User: An isoleucine near my target's N-terminus lies against a nanobody's framework, CDR2 and CDR3 at once. The target is the CRISPR-associated endoribonuclease Cas2 from TACK group archaea.

Target: MPGCIMYVIVAFDVSEENVRGRLRRFLRSLGLSMVNRSVYAGVGGQNIAEEIREKVREIVGERDSVFIILVQEHEYLRATICTNMDCKKIEEISYDIV

Starting nanobody: EVQLLESGGGEVQPGGSLRLSCAASGFTFSSYYMSWYRQAPGKQREWVSTISNHGFTVYAESVKGRFTISRDNAKNTLYLQMSSLRAEDTAVYYCAKLKNPLPIRNEGNVDYWGQGTLVTVKP

Computed backbone of the complex, before any changes:
Amino acid sequence: MPGCIMYVIVAFDVSEENVRGRLRRFLRSLGLSMVNRSVYAGVGGQNIAEEIREKVREIVGERDSVFIILVQEHEYLRATICTNMDCKKIEEISYDIV
Amino acid sequence: EVQLLESGGGEVQPGGSLRLSCAASGFTFSSYYMSWYRQAPGKQREWVSTISNHGFTVYAESVKGRFTISRDNAKNTLYLQMSSLRAEDTAVYYCAKLKNPLPIRNEGNVDYWGQGTLVTVKP
């Protein structure tokens, strides 16, 4: 889709705490921020995803896994965050009636 | 207190260039995504561009290739270099601090707005 804004979402299953910490710091250095304890998201395209793939191959172990997906902005806006209290769509957060 | 102060607006001929600045204070500038928005007379405010805290840039299709967003984290300043200006670029331009990195084009995700600086592209 030409002209589409892309977001990168990273979900990780990494057992060692020091490796998780290194991965989190790396993801934050690329402009991603935490969606939950194991999921980070930020603006980015294929170049950002490739940097993440290379870092993952450098630091994670054989039993670890990292899920990396590029999504279009409109797909991200439909994402739902659920807690034990409620579920909300991303696009509904912080919207005030003016 | 968070402040965003735009400058650099003015009148320019079609095809001309302007550089807008936004001086930021009252928060850790280097930690936040920053955006430019604009509002033409009689129209809704529209997203122009966003830069991540890492320096990744995204542009509205209408300005891609003509505008360049940048930041200087040492000076707490956001910039918009505008070139090849057209009459339809006439608007008040606003600096915006995002509360969360995503979504980048949602005004509900804007924490603070600047006062705006007027850009007028004549004839």
């Amino acid at each position: 889709m030409p002209g589409c804004i892309m977001y990168v979402i990273v979900a990780f299953d990494v057992s060692e705490e020091n490796v998780r910490g290194r991965l989190r710091r790396f993801l934050r250095s690329l402009g991603l921020s935490m969606v939950n304890r194991s999921v980070y998201a930020g603006v980015g395209g294929q170049n950002i995803a490739e940097e993440i793939r290379e870092k993952v191959r450098e630091i994670v172990g054989e039993r670890d896994s990292v899920f990396i997906i590029l999504v279009q902005e409109h797909e991200y806006l439909r994402a739902t965050i659920c807690t034990n209290m409620d579920c909300k769509k991303i696009e509904e957060i912080s919207y005030d009636i003016v | 207190e968070v402040q965003l102060l735009e400058s650099g607006g003015g009148e320019v001929q079609p095809g001309g260039s302007l550089r807008l600045s936004c001086a930021a204070s009252g928060f850790t500038f280097s930690s936040y995504y920053m955006s430019w928005y604009r509002q033409a007379p009689g129209k809704q405010r529209e997203w122009v561009s966003t830069i991540s805290n890492h320096g990744f840039t995204v542009y509205a299709e209408s300005v891609k290739g003509r505008f360049t967003i940048s930041r200087d984290n040492a000076k707490n300043t956001l910039y918009l270099q505008m070139s090849s200006l057209r009459a339809e670029d006439t608007a008040v331009y606003y600096c915006a601090k995002l509360k969360n990195p995503l979504p980048i084009r949602n005004e509900g995700n804007v924490d603070y707005w600047g006062q705006g600086t007027l850009v007028t592209v004549k004839p």

Advisor: That is target Ile5. Numbering runs sequentially along each chain, with no antibody scheme. All structures and binding effects here come from computation, not experiment.

User: What does S52E do in CDR2?

Advisor: Predicted affinity falls. Binder Ser52 only grazes target Val43, and the mutant has no reliable pose. A long, charged side chain may not fit there.

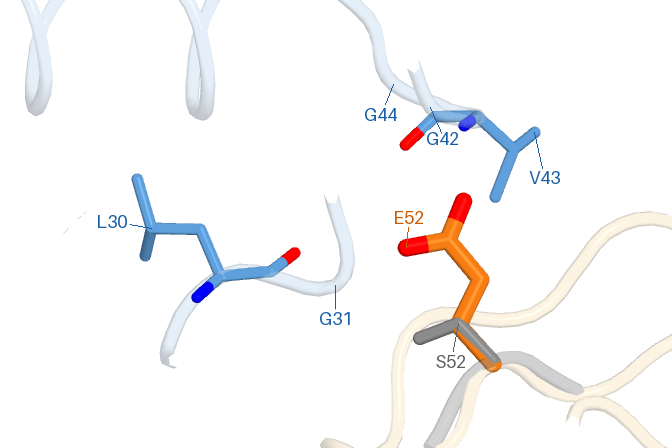
S52E overlaid on the earlier pose near target Val43, with the old side chain gray, the new orange and target residues blue. Throughout, dashed lines are the polar contacts of just the one model drawn; the text goes by what most predictions agree on, which may be fewer bonds.

User: And nearby H54S?

Advisor: It is predicted to strengthen binding and becomes the running best. Histidine touches target Ser29 and Leu30, hydrogen-bonding to the Ser29 backbone. Serine still touches Leu30 and bonds to that backbone instead, perhaps fitting the helix end more easily.

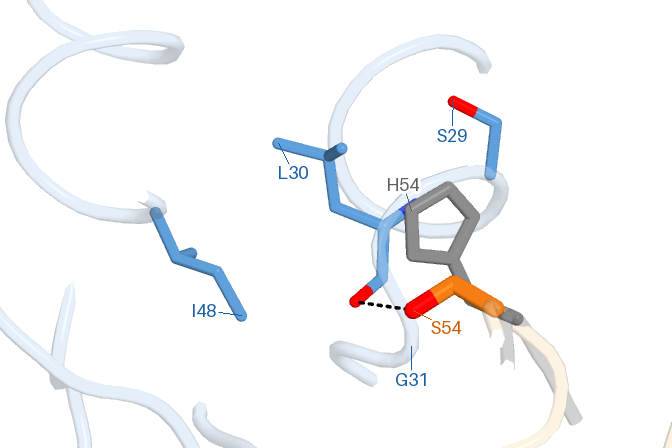
H54S beside target Ser29 and Leu30.

User: What about I104Y in CDR3?

Advisor: Predicted affinity falls sharply. The isoleucine nestles among target Ile5, Tyr7 and Val43, with its backbone bonded to Tyr7. The mutant cannot be placed confidently, and its ring may be too bulky.

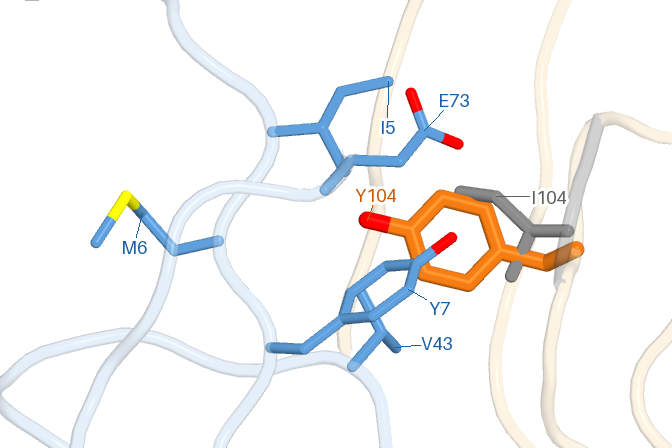
I104Y overlaid on the earlier pose near target Ile5 and Tyr7.

User: Y33T+P101G?

Advisor: Predicted affinity rises, and both carry forward. In CDR1, Thr33 gives up tyrosine's backbone bonds to target Gly31 and Val43. In CDR3, Gly101 trades proline's contact with target Ser33 for a backbone bond to Tyr76. The pose shifts: binder Asn53 reaches target Leu30, binder Asn100 bonds to target Ser33, and binder Leu102 leaves target Tyr7, Ala41 and Gly42 for Ile90. This mutant cannot separate the two effects.

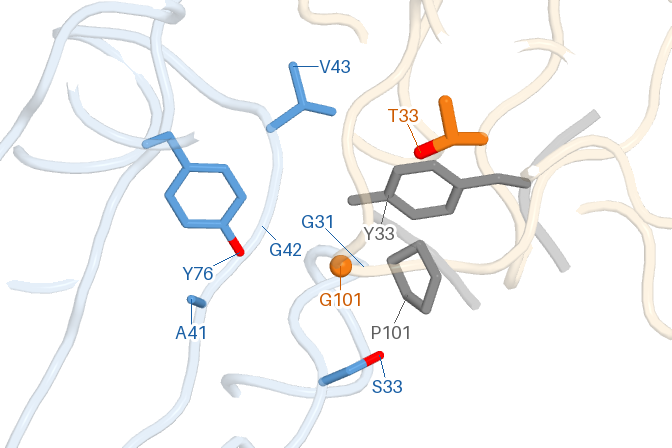
Y33T+P101G with target Gly31, Ser33, Val43 and Tyr76.

User: R105N?

Advisor: It is predicted to weaken binding greatly, leaving no dependable pose. This CDR3 arginine rests on target Ile5 and forms a salt bridge with Glu73, which short, neutral asparagine cannot make.

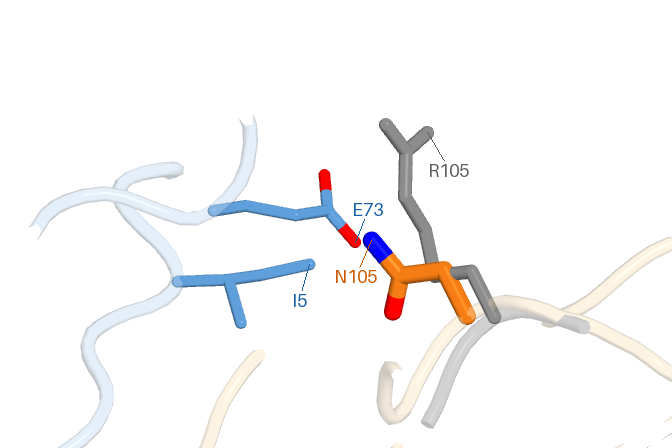
R105N overlaid on the earlier pose near target Ile5 and Glu73.

User: N53L+F56D, both in CDR2?

Advisor: Predicted affinity falls steeply, and the pose is uncertain. Binder Asn53 bonds to the target backbone at Ser29 and Gly31, while binder Phe56 covers target Val43, Gly44 and Gly45. Losing either the polar bonds or the ring could be responsible.

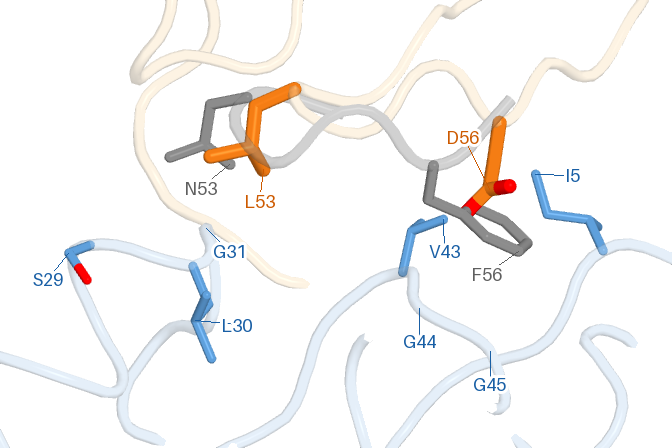
N53L+F56D near target Ser29, Gly31 and Val43.

User: S54M?

Advisor: This brings a large fall in predicted affinity. Serine sits against target Leu30, whereas methionine yields no convincing pose. Together with the histidine result, that suggests a preference for something small.

Correction of order aside, the other substitution compared with this same running best, just before S54M, is G101D, which is predicted to weaken binding severely. Glycine's backbone bonds to target Tyr76, and the aspartate mutant has no settled pose. The loop may have little room for a side chain there.

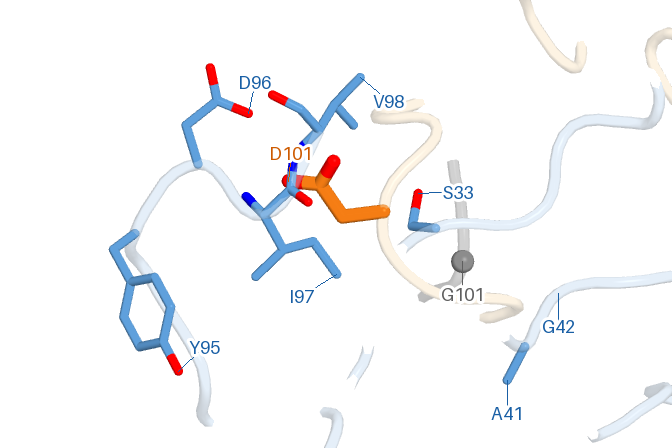
G101D overlaid on the earlier pose near target Ser33 and Asp96.



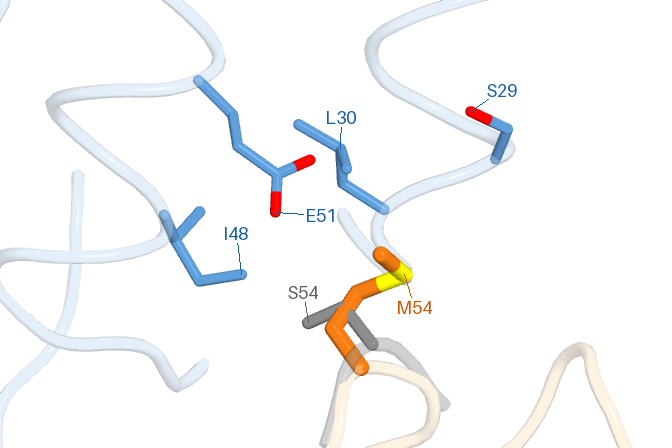
S54M near target Leu30 and Ile48.

User: N100Y+N106H in CDR3?

Advisor: Predicted affinity falls a long way, with no trustworthy pose. Binder Asn100 touches target Gly31 and bonds through its backbone to Ser33, while binder Asn106 only brushes target Glu91. Crowding by tyrosine is plausible, but neither substitution is isolated.

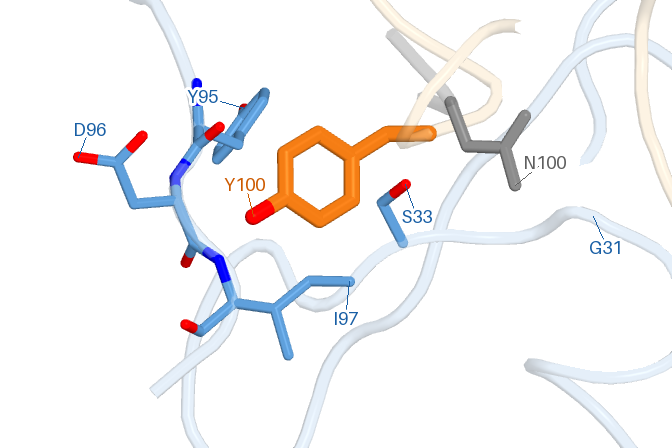
N100Y near target Gly31 and Ser33.

User: F56N?

Advisor: It is predicted to weaken binding greatly, and its placement is unclear. A small amide probably cannot replace the ring lying across target Val43, Gly44 and Gly45.

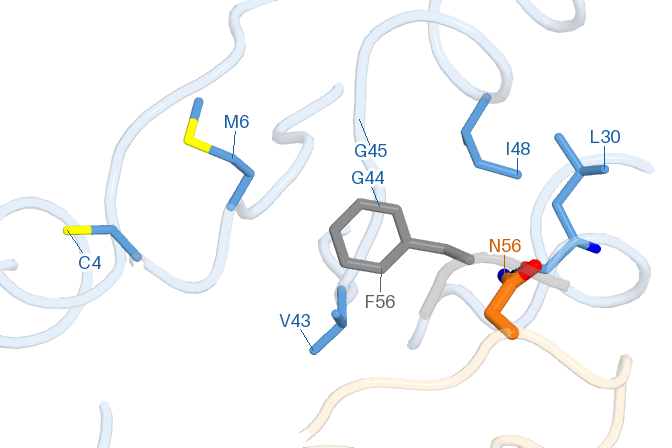
F56N near target Val43, Gly44 and Gly45.

User: P103L in CDR3?

Advisor: Predicted affinity rises sharply, making this the running best. Proline touches target Leu77, Ile90 and Glu91, and leucine keeps Ile90 and Glu91. Hydrogen bonds appear from binder Asn53, Ser54 and Gly101 to target Arg28, Leu30 and Ser33, respectively. Meanwhile Asn53 releases target Ser29 and Leu30, and binder Val58 leaves target Ile5. Removing proline's constraint may let the interface settle better.

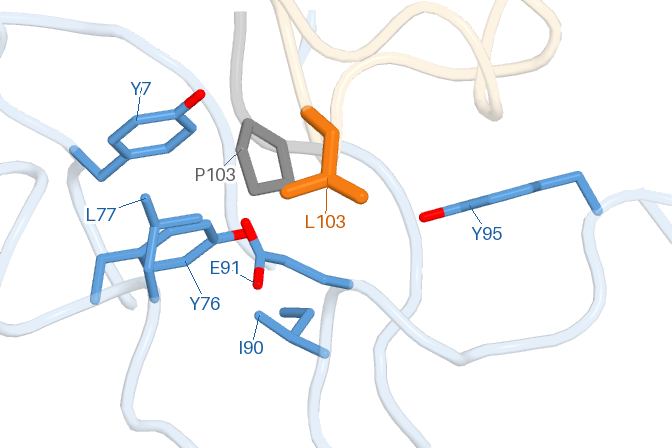
P103L with target Leu77, Ile90 and Glu91.

User: R105H?

Advisor: Predicted affinity falls heavily. Histidine loses both target Ile5 and the Glu73 salt bridge. The pose shifts, parting binder Phe56 from target Ile48 and binder Leu103 from target Ile90. As with asparagine, arginine's reach and charge seem to be missed.

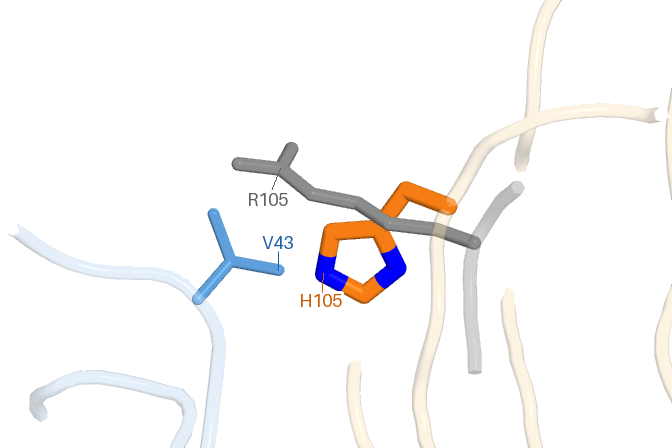
R105H near target Val43, with the old binder overlaid on the new pose.

User: G101P?

Advisor: Restoring proline is predicted to weaken binding. It touches target Gly31, Leu32 and Ser33 but loses glycine's backbone bond to Ser33, and binder Ile104 slips off target Ile5. Glycine's flexibility may be worth more than the added contact.

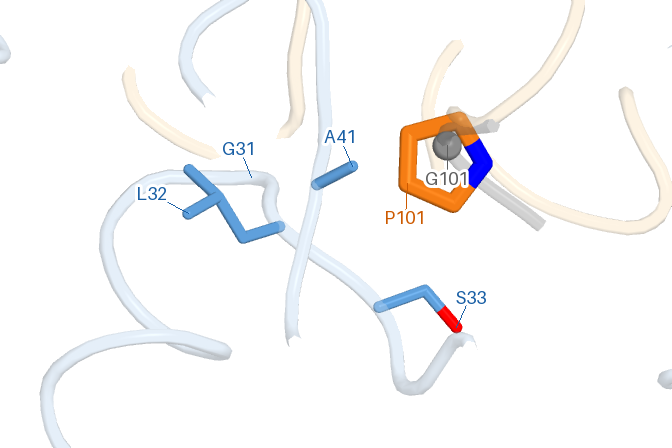
G101P beside target Gly31, Leu32 and Ser33.

User: K99S+N109D in CDR3?

Advisor: Predicted affinity falls. Binder Ser99 loses lysine's contact with target Tyr95. Binder Asp109, unlike the asparagine, bonds to target Ser94, as does binder Asn100, and binder Leu103 gains target Tyr76. These gains apparently do not compensate, though either substitution could carry the cost.

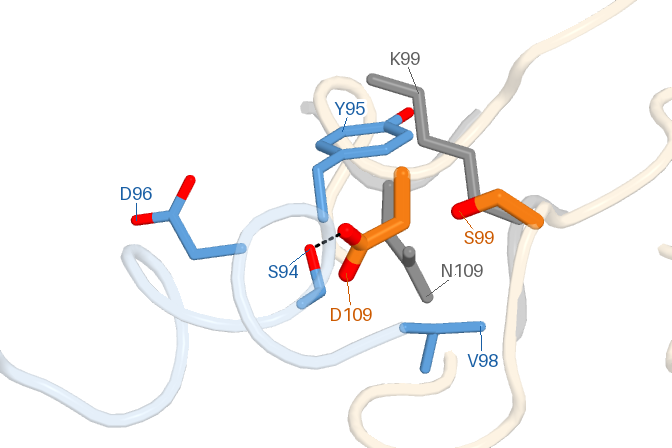
K99S+N109D near target Ser94 and Tyr95.

User: F56N+K99I?

Advisor: The pair is predicted to weaken binding. Binder Ile99 keeps the contact with target Tyr95. Binder Asn56 exchanges the ring's packing against target Val43, Gly44 and Ile48 for a bond to the Val43 backbone, probably a poor trade.

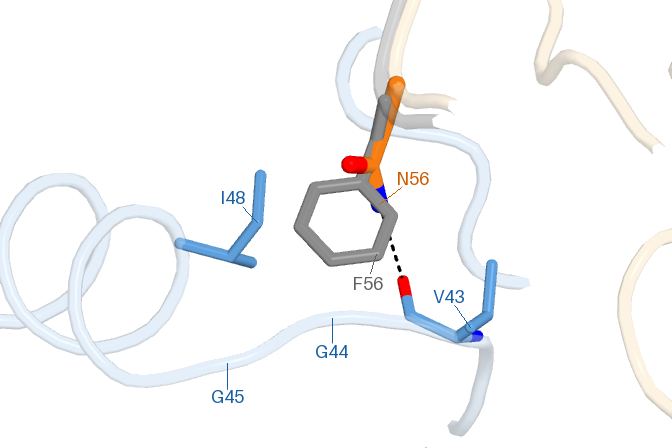
F56N beside target Val43, Gly44 and Ile48.

User: S52V+I104L?

Advisor: Predicted affinity falls steeply. Binder Val52 meets target Gly31, where serine only skimmed Leu30. Binder Leu104 keeps isoleucine's contacts and adds packing against target Tyr7. The contacts do not explain the loss.

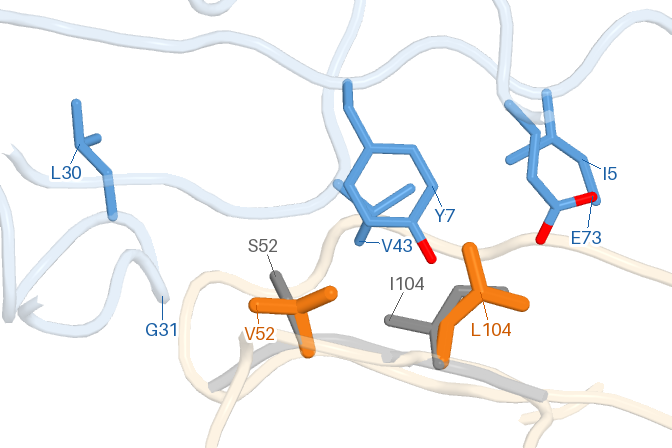
S52V+I104L with target Ile5, Tyr7, Gly31 and Val43.

User: F56N alone, on the current running best?

Advisor: It is predicted to weaken binding. A bond to the target's Val43 backbone again replaces the ring's packing, so this substitution is costly even without K99I.

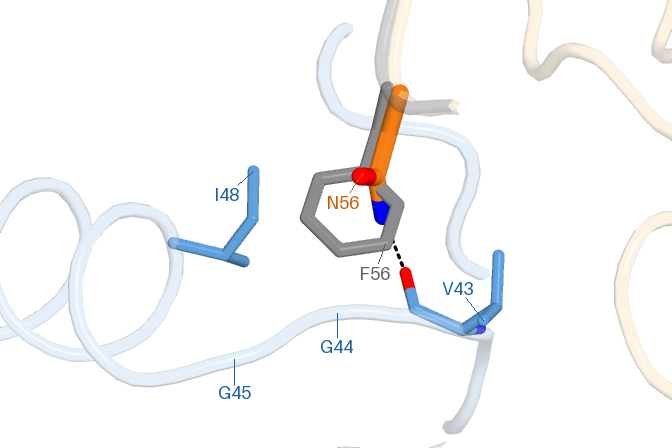
F56N with target Val43, Gly44 and Ile48.

User: N109I?

Advisor: The fall in predicted affinity is large. Binder Asn109 has no persistent target contact and the mutant has no reliable pose, so contacts offer no explanation.

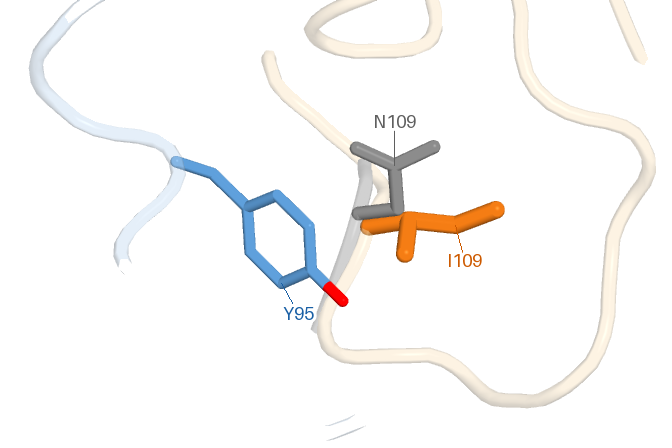
N109I overlaid on the earlier pose near target Tyr95.

User: L102I in CDR3?

Advisor: Predicted affinity falls. Isoleucine keeps target Ser33 and the backbone bond to Tyr76 but swaps Ala41 for Ile90, while binder Ile104 loses target Ile5. Branching nearer the backbone may displace the loop.

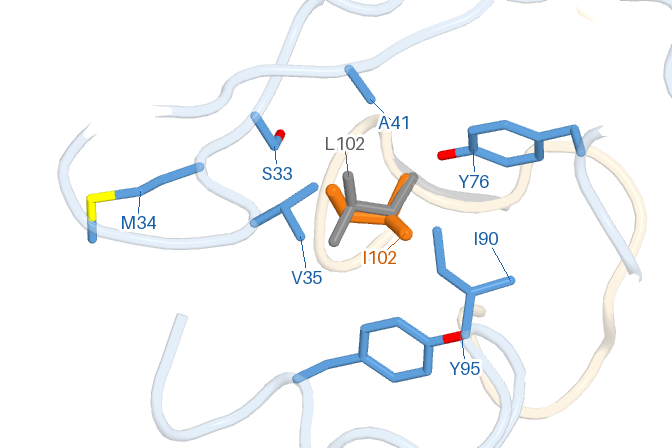
L102I among target Ser33, Ala41, Tyr76 and Ile90.

User: Which design comes out best overall?

Advisor: The one carrying Y33T+H54S+P101G+P103L, with a confidently modelled interface and predicted affinity far above the start.

Its sequence: EVQLLESGGGEVQPGGSLRLSCAASGFTFSSYTMSWYRQAPGKQREWVSTISNSGFTVYAESVKGRFTISRDNAKNTLYLQMSSLRAEDTAVYYCAKLKNGLLIRNEGNVDYWGQGTLVTVKP

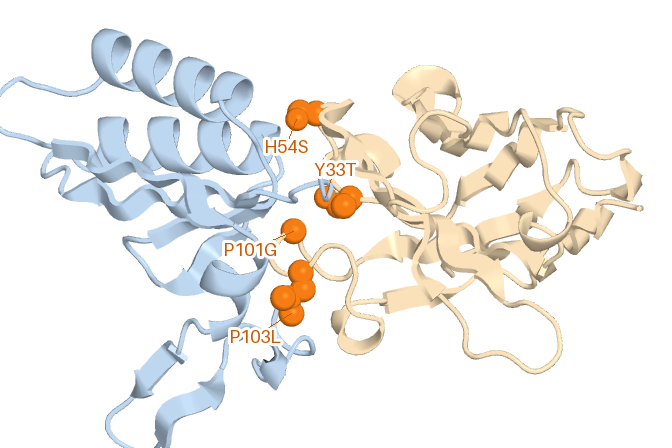
The final complex, with the target pale blue, the binder pale orange and side chains that differ from the start as orange spheres.

User: So what does this target want from a binder?

Advisor: The predictions favor a CDR3 with flexible Gly101 followed by aliphatic side chains: Leu102 against target Ser33 and Ala41, Leu103 against target Ile90 and Glu91, and Ile104 against target Ile5 and Val43. The loop's backbone bonds to target Ser33, Tyr76 and Tyr7, and binder Arg105 supplies a long, positive partner for target Glu73.

In CDR2, they favor polar Asn53 and small Ser54 bonding to the target backbone around Leu30, and aromatic Phe56 over target Val43, Gly44 and Ile48.

On the binder, they argue against bulk at 54, small polar residues at 56, proline or aspartate at 101, tyrosine at 104, losing the charge at 105 and isoleucine at 109. Even exchanging leucine for isoleucine at 102 lowers predicted affinity, so shape appears to matter along with hydrophobicity.